Side-chain changes in a minibinder against a PadR family regulator

The target was a PadR family transcriptional regulator from a Candidatus Bathyarchaeota archaeon, possibly a single domain of it: MKKFHNVGVMDGLVRFSVLREIREKFCRSFLDLIIALTLLRSGPITGYRMLTLIYKNFGILVAPSVLYPMLHSMEEKKLIKREKIGKRSGAFYLTDDGRSWVIERLNALTRVLADLERKSRV

The starting binder had 80 residues: DKFLESLQAYIQLVEKKLAEKPDDDKELHLEDLKKLYEKAKAGKATDEEVLDQLIAGALYGMDDPELGEAWKAWLKAANN

Folding the sequences together gives this model.
Amino acid sequence: MKKFHNVGVMDGLVRFSVLREIREKFCRSFLDLIIALTLLRSGPITGYRMLTLIYKNFGILVAPSVLYPMLHSMEEKKLIKREKIGKRSGAFYLTDDGRSWVIERLNALTRVLADLERKSRV
Amino acid sequence: DKFLESLQAYIQLVEKKLAEKPDDDKELHLEDLKKLYEKAKAGKATDEEVLDQLIAGALYGMDDPELGEAWKAWLKAANN
């Protein structure tokens, strides 16, 4: 049995379950929120470390060409900052505004899901 | 040892890509790969340590087909 068989499906997504499908769509649609949640739990971290943590925590592969533009966008919005460590690219962390931003979004999502669940009852 | 050979080939390719286009985070990836290589050569690499670097390699392989091919060979060797 292959012990690393789930790593890096390069030619496309392998569909396993409804939960995995929904998680994939959610995480890709809300990548900024996923980044912020990762930083809330594990920051300060480099973009390099972020790539692997997103996979380990959410089971999705987010290419560097997708992640780094989002990190730059969030930095421009002052939701995250970079702390230089030595001579290398620094680690990212949430600003105070970023912490408030992520909490606000989580609360809103919880309300949206509750509303959808209520409206689906027949 | 197919694992060490394939990992070394992947490392050499990362080095080539960095020489062509410097990238601070890809340098961190290279550092981790070299540490993994030395640990594996000494028989001290854990499955979790190998998995961490296989994940990183998969992600860089999504943007660079040449890296992706070397990574696939390494993944195959790691599963044997």
């Amino acid at each position: 049995m292959k012990k690393f068989h789930n790593v890096g499906v390069m030619d496309g997504l392998v569909r396993f379950s409804v939960l995995r499908e929904i998680r994939e769509k959610f995480c890709r649609s809300f990548l900024d929120l996923i980044i912020a949640l990762t930083l809330l739990r594990s920051g300060p971290i480099t973009g390099y470390r972020m790539l692997t943590l997103i996979y380990k925590n959410f089971g999705i592969l987010v290419a560097p060409s997708v992640l780094y533009p989002m990190l730059h966008s969030m930095e421009e919005k002052k939701l995250i900052k970079r702390e230089k460590i030595g001579k290398r690219s620094g680690a990212f962390y949430l600003t105070d505004d970023g912490r408030s931003w992520v909490i606000e979004r989580l609360n809103a999502l919880t309300r949206v899901l509750a509303d959808l669940e209520r409206k689906s009852r027949v | 040892d197919k694992f060490l050979e394939s990992l070394q080939a992947y490392i050499q390719l990362v080095e080539k890509k960095l020489a062509e286009k410097p990238d601070d985070d890809k340098e961190l990836h290279l550092e981790d790969l070299k540490k993994l290589y030395e640990k594996a050569k000494a028989g001290k690499a854990t499955d979790e340590e190998v998995l961490d670097q296989l994940i990183a390699g998969a992600l860089y392989g999504m943007d660079d087909p040449e890296l992706g091919e070397a990574w696939k060979a390494w993944l195959k060797a790691a599963n044997n």

The site included the target's helical residues Tyr48, Leu51, Thr52, Tyr55, Lys56 and Ser65, a loop spanning Leu61 to Ala63, and the N-terminal segment around Phe4. The binder faced it with its second, third and fourth helices. All structures and binding outcomes here were computed, and none came from experiment. Each mutant was compared with the parent, meaning the best design up to that point.

Binding under p.Leu51Glu was predicted to improve. In the binder's third helix, Glu51 lay against target Phe4 and Val7 just as leucine had, and binder Leu54 gained contact with Val7. These contacts did not clearly explain why a charged residue was favored. This mutant became the parent.

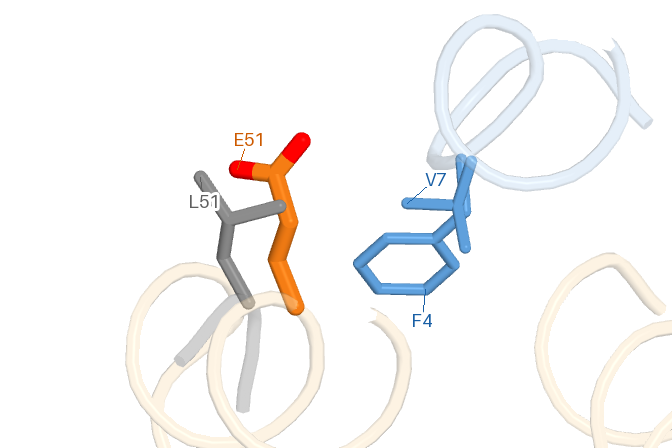
The p.Leu51Glu change beside target Phe4 and Val7, with the old side chain gray, the new one orange and target residues blue. These views use one predicted model apiece and draw its polar contacts as dashes; the text counts only contacts that most of the models share.

Following p.Met62Lys, the binder was expected to bind more weakly. Both side chains, in the third helix, rested against target Leu61 and Ala63. Placing a charge beside these nonpolar residues probably cost more than the lysine's carbon chain could repay.

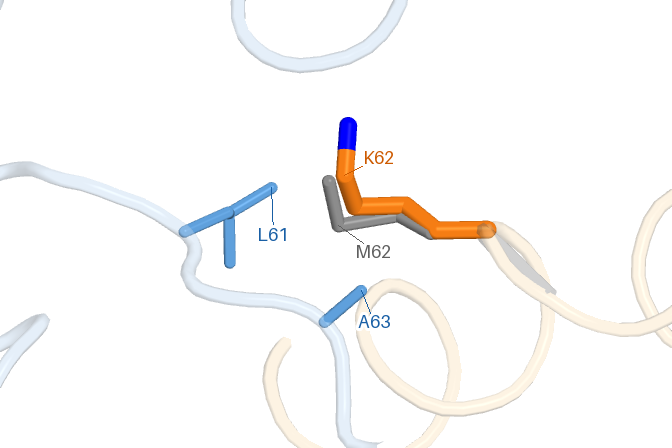
The p.Met62Lys change with target Leu61 and Ala63.

The p.Leu75His variant probably bound better, according to the prediction. Leu75, in the fourth helix, had leaned on target Val7, whereas histidine only grazed Val7, Gly8 and Val9. Binder Asp47 lost its salt bridge to target Lys3, and binder Glu51 and Leu54 lost contact with Phe4. The contacts left the gain unexplained, but the change was carried forward.

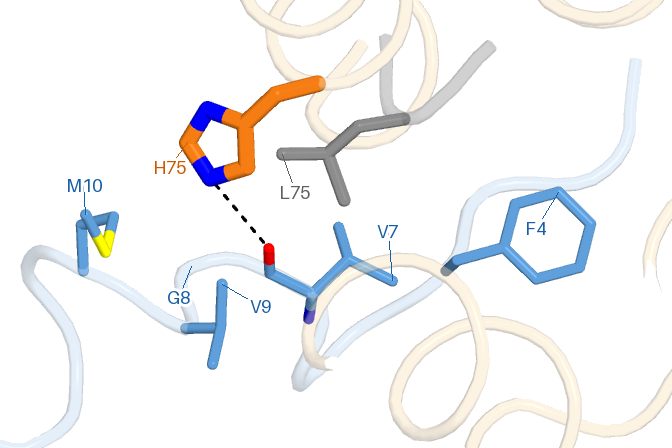
The p.Leu75His change with target Phe4, Val7, Gly8, Val9 and Met10.

Predicted binding under p.Glu27Asp was preserved. Glu27, in the second helix, had no lasting partner, while aspartate formed a salt bridge with target Arg88. The binder also moved on the target, and its Leu54 regained Phe4. The added contacts brought no net benefit, so the parent stayed.

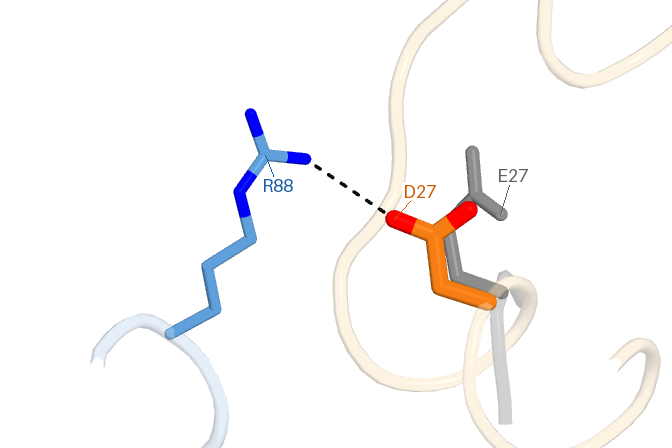
The p.Glu27Asp change with target Arg88.

Following p.Met62Lys, now made in the parent carrying His75, modelled binding was again weaker. Lysine kept methionine's contacts with target Leu61 and Ala63. Binder Glu51 and Leu54 picked up target Phe4, and binder Ile55 reached Val7, without offsetting the loss. The repeat supported a nonpolar preference at position 62.

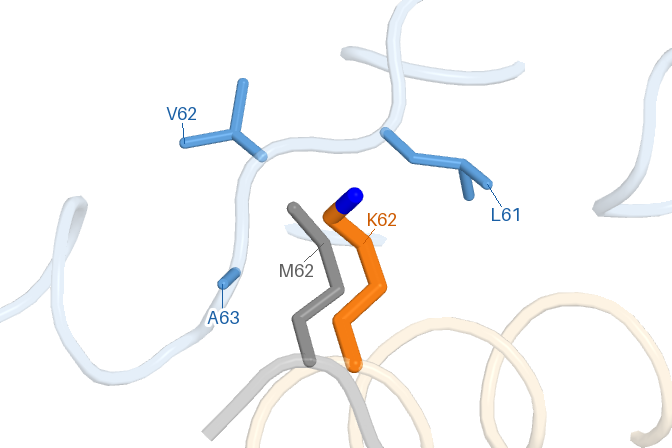
The p.Met62Lys change with target Leu61, Val62 and Ala63.

The p.Ile55Ser variant was predicted to bind far worse. From the third helix, Ile55 had touched target Val9, Thr52 and Tyr55, and serine kept only Tyr55. A small polar side chain probably left this largely hydrophobic surface poorly covered.

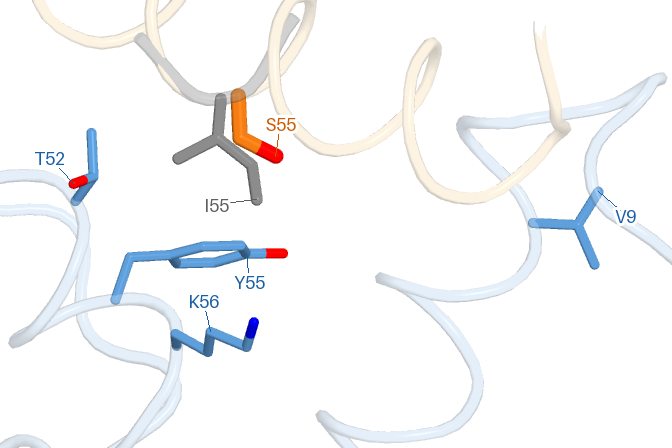
The p.Ile55Ser change with target Val9, Thr52, Tyr55 and Lys56.

Computed binding under p.Asp32Leu was severely impaired. Asp32, in the second helix, had hydrogen-bonded to target Tyr48, which leucine could only rest against. Binder Asp25 also lost its packing and backbone hydrogen bond to Tyr48, and binder Leu28 left target Thr46. Although binder His29 gained a hydrogen bond to Tyr48 and Ala56 a contact with it, the aspartate seemed necessary to organize this patch.

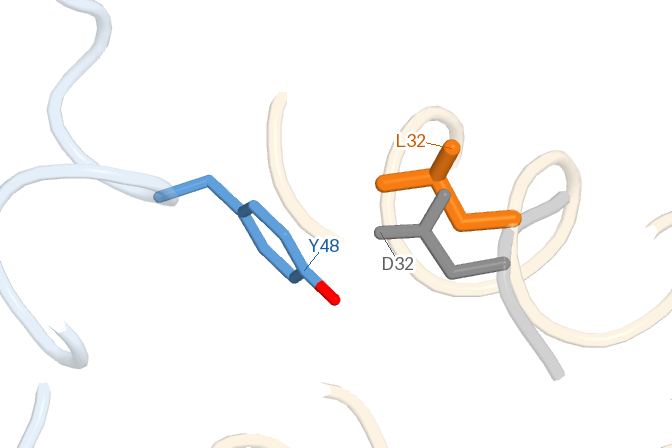
The p.Asp32Leu change with target Tyr48.

Following p.Ile55Val, the binder was expected to bind about as strongly as before, and the parent was retained. Valine gave up target Thr52 but held Val9 and Tyr55. Since serine had also lost Thr52, the difference probably lay in keeping a branched hydrophobic side chain here.

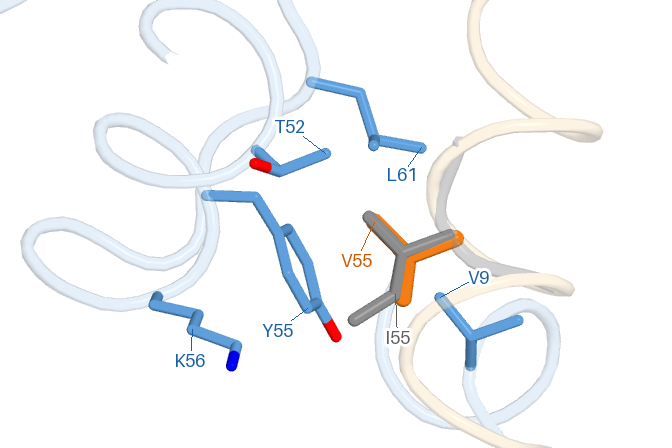
The p.Ile55Val change with target Val9, Thr52, Tyr55, Lys56 and Leu61.

The p.Ala45Tyr variant probably bound about equally in the model. Ala45, in a binder loop, had only brushed target Lys2 and Phe4, and tyrosine found no stable partner. The binder settled differently, bringing its Ala56 against target Tyr48, but the ring apparently added nothing. The change was not kept.

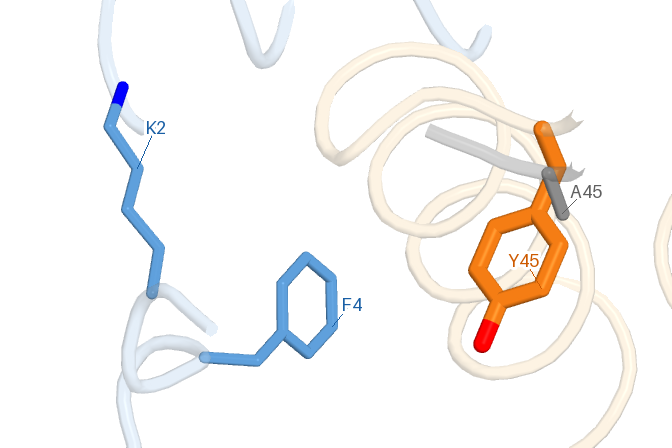
The p.Ala45Tyr change with target Lys2 and Phe4.

Binding under p.Asp47Glu was predicted to be preserved, leaving the parent in place. Asp47, in the third helix, had only faint contact with target Phe4 and His5. The longer glutamate made no persistent contact and did not restore the earlier salt bridge to Lys3.

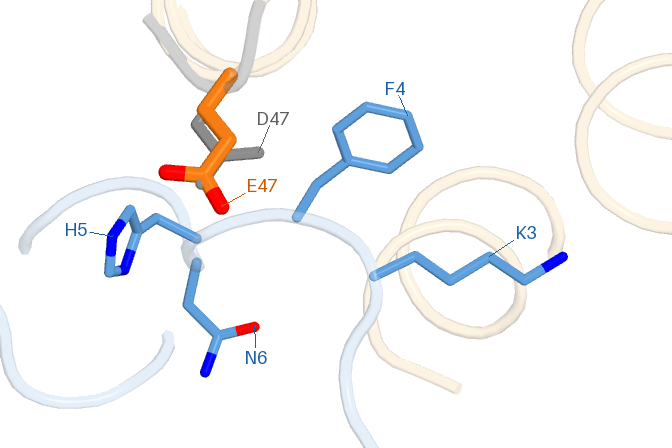
The p.Asp47Glu change with target Lys3, Phe4, His5 and Asn6.

Following p.Leu28Lys, modelled binding was much weaker. Leu28, in the second helix, had nestled against target Thr46 and Tyr48. The mutant could not be placed reliably on the target, so its contacts were unknown. A flexible, charged chain plausibly made a poor cover for the tyrosine ring.

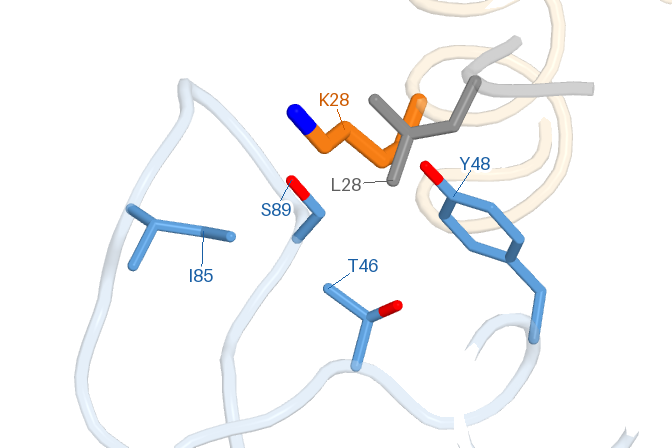
The p.Leu28Lys change with target Thr46, Tyr48, Ile85 and Ser89.

The p.Asp63Ala variant was expected to bind far worse. Asp63, in the third helix, had hydrogen-bonded to both the backbone and side chain of target Ser65. Alanine's methyl group could make neither bond, and no trustworthy binding arrangement emerged. The carboxylate therefore appeared to be an anchor.

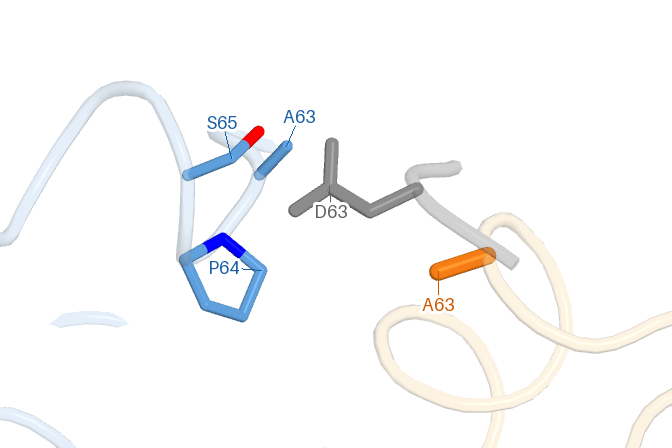
The p.Asp63Ala change with target Ala63, Pro64 and Ser65.

Computed binding under p.Val50Leu was essentially unchanged, and the parent stayed. Val50, in the third helix, had touched target Phe4 and Val7, while leucine held neither consistently. Those contacts with the N-terminal segment evidently contributed little.

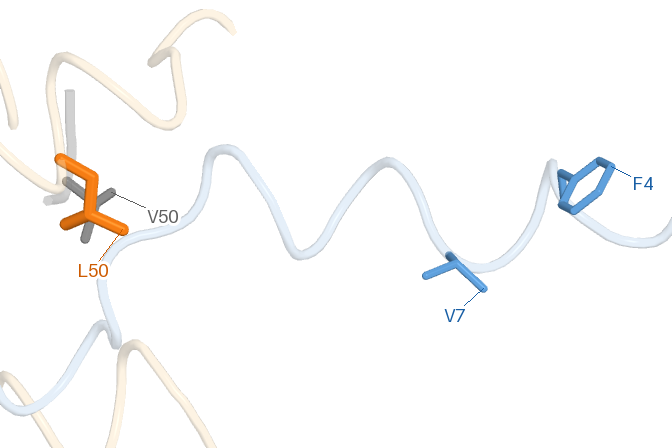
The p.Val50Leu change with target Phe4 and Val7.

Following p.Asn80Met, the binder was predicted to bind about as strongly as its parent, which was kept. The C-terminal asparagine had skimmed target Lys3, and methionine skimmed Met1, Lys2 and Lys3. Such glancing contact between chain ends probably buried little surface.

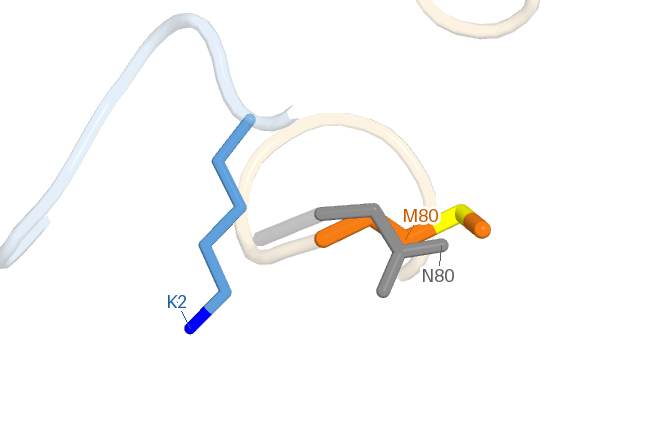
The p.Asn80Met change with target Lys2.

The p.Leu59Ala variant probably bound better, by the computed comparison. Leu59, in the third helix, had touched target Leu51, Thr52, Leu61 and Val62, and alanine kept only Leu51. Its neighbors gained, however: binder Asp52 met target Thr52, Ile55 met Lys56, and Ala58 met Leu61, although binder Tyr60 lost Tyr48. The smaller side chain may have let the helix seat more closely. This mutant became the parent.

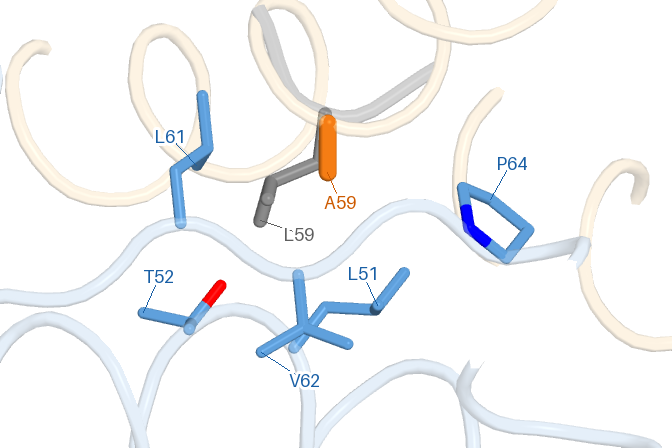
The p.Leu59Ala change with target Leu51, Thr52, Leu61, Val62 and Pro64.

Predicted binding under p.Ala59Gln was impaired. Glutamine kept alanine's contact with target Leu51, reached Leu61 and Val62, and hydrogen-bonded to the backbones of Leu51 and Val62. Yet binder Ile55 lost target Lys56, and binder Tyr60 lost target Leu51. As with leucine, a larger residue seemed to make its own contacts at its neighbors' expense.

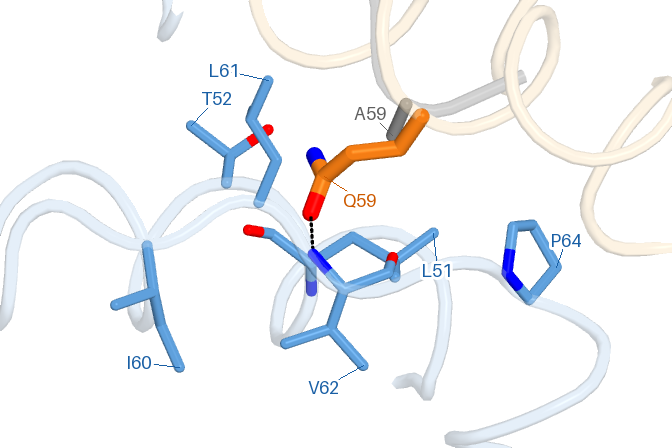
The p.Ala59Gln change with target Leu51, Thr52, Ile60, Leu61, Val62 and Pro64.

Following p.Glu31Gln, expected binding was about as strong as before, so the parent remained. Glu31, in the second helix, had formed a salt bridge with target Arg88 in the starting design, but had no regular partner in this parent. Glutamine had none either, suggesting that the charge was dispensable.

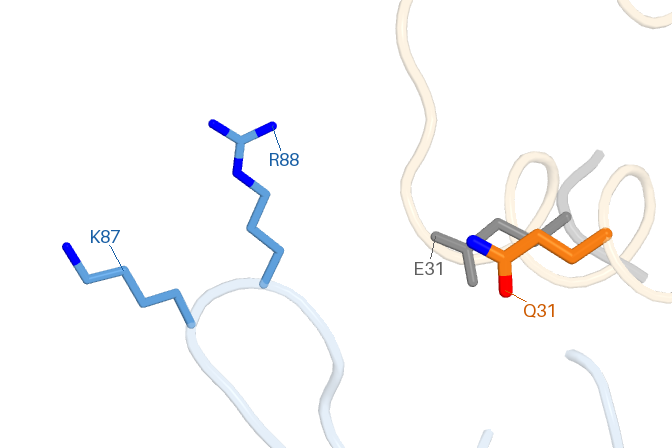
The p.Glu31Gln change with target Lys87 and Arg88.

The p.Glu31Leu variant was modelled as binding about equally and was not adopted. Leucine, like glutamate, stayed largely clear of the target. Binder Asp52 gained a backbone hydrogen bond to target Thr52, while binder Asp24 lost contact with Ser89. Position 31 thus appeared tolerant of acidic, neutral polar and hydrophobic side chains.

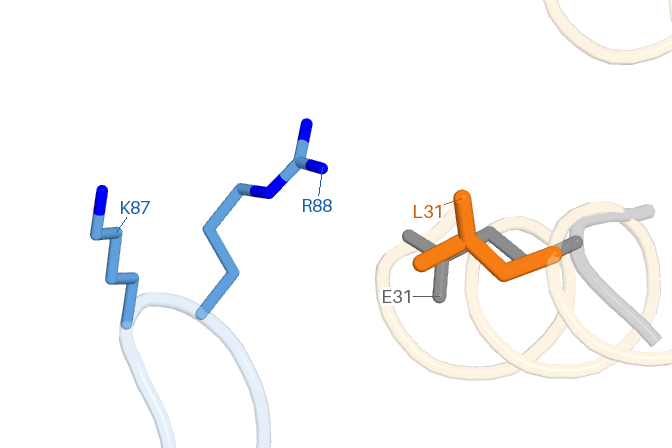
The p.Glu31Leu change with target Lys87 and Arg88.

The best design combined p.Leu51Glu, p.Leu75His and p.Leu59Ala. It had a confidently modelled interface and was predicted to bind far better than the starting binder. Its sequence was: DKFLESLQAYIQLVEKKLAEKPDDDKELHLEDLKKLYEKAKAGKATDEEVEDQLIAGAAYGMDDPELGEAWKAWHKAANN

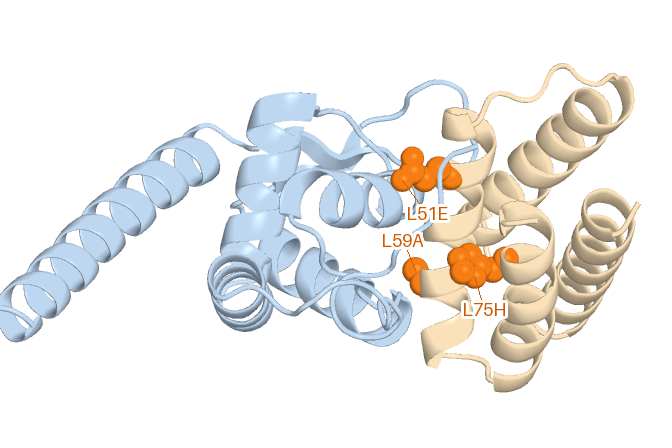
The final complex, with the target pale blue, the binder pale orange and side chains differing from the start as orange spheres.

The predictions favored a binder with two polar anchors, Asp32 at target Tyr48 and Asp63 at target Ser65. Binder Asp25 and Gln53 also hydrogen-bonded to Tyr48, and binder Glu48 and Asp52 paired with target Lys56, though these positions were never varied. Hydrophobic side chains were favored at binder position 28 (leucine, against Thr46 and Tyr48), 55 (isoleucine or valine, against Tyr55) and 62 (methionine, against Leu61 and Ala63). Position 59 did best with a small alanine facing target Leu51. Glutamate at 51 and histidine at 75 were preferred to leucine for unclear reasons, while the changes at 27, 31, 45, 47, 50 and 80 made little difference. The predictions argued against nonpolar replacements for the anchors, lysine at 28 or 62, serine at 55 and bulk at 59, even when that bulk added contacts.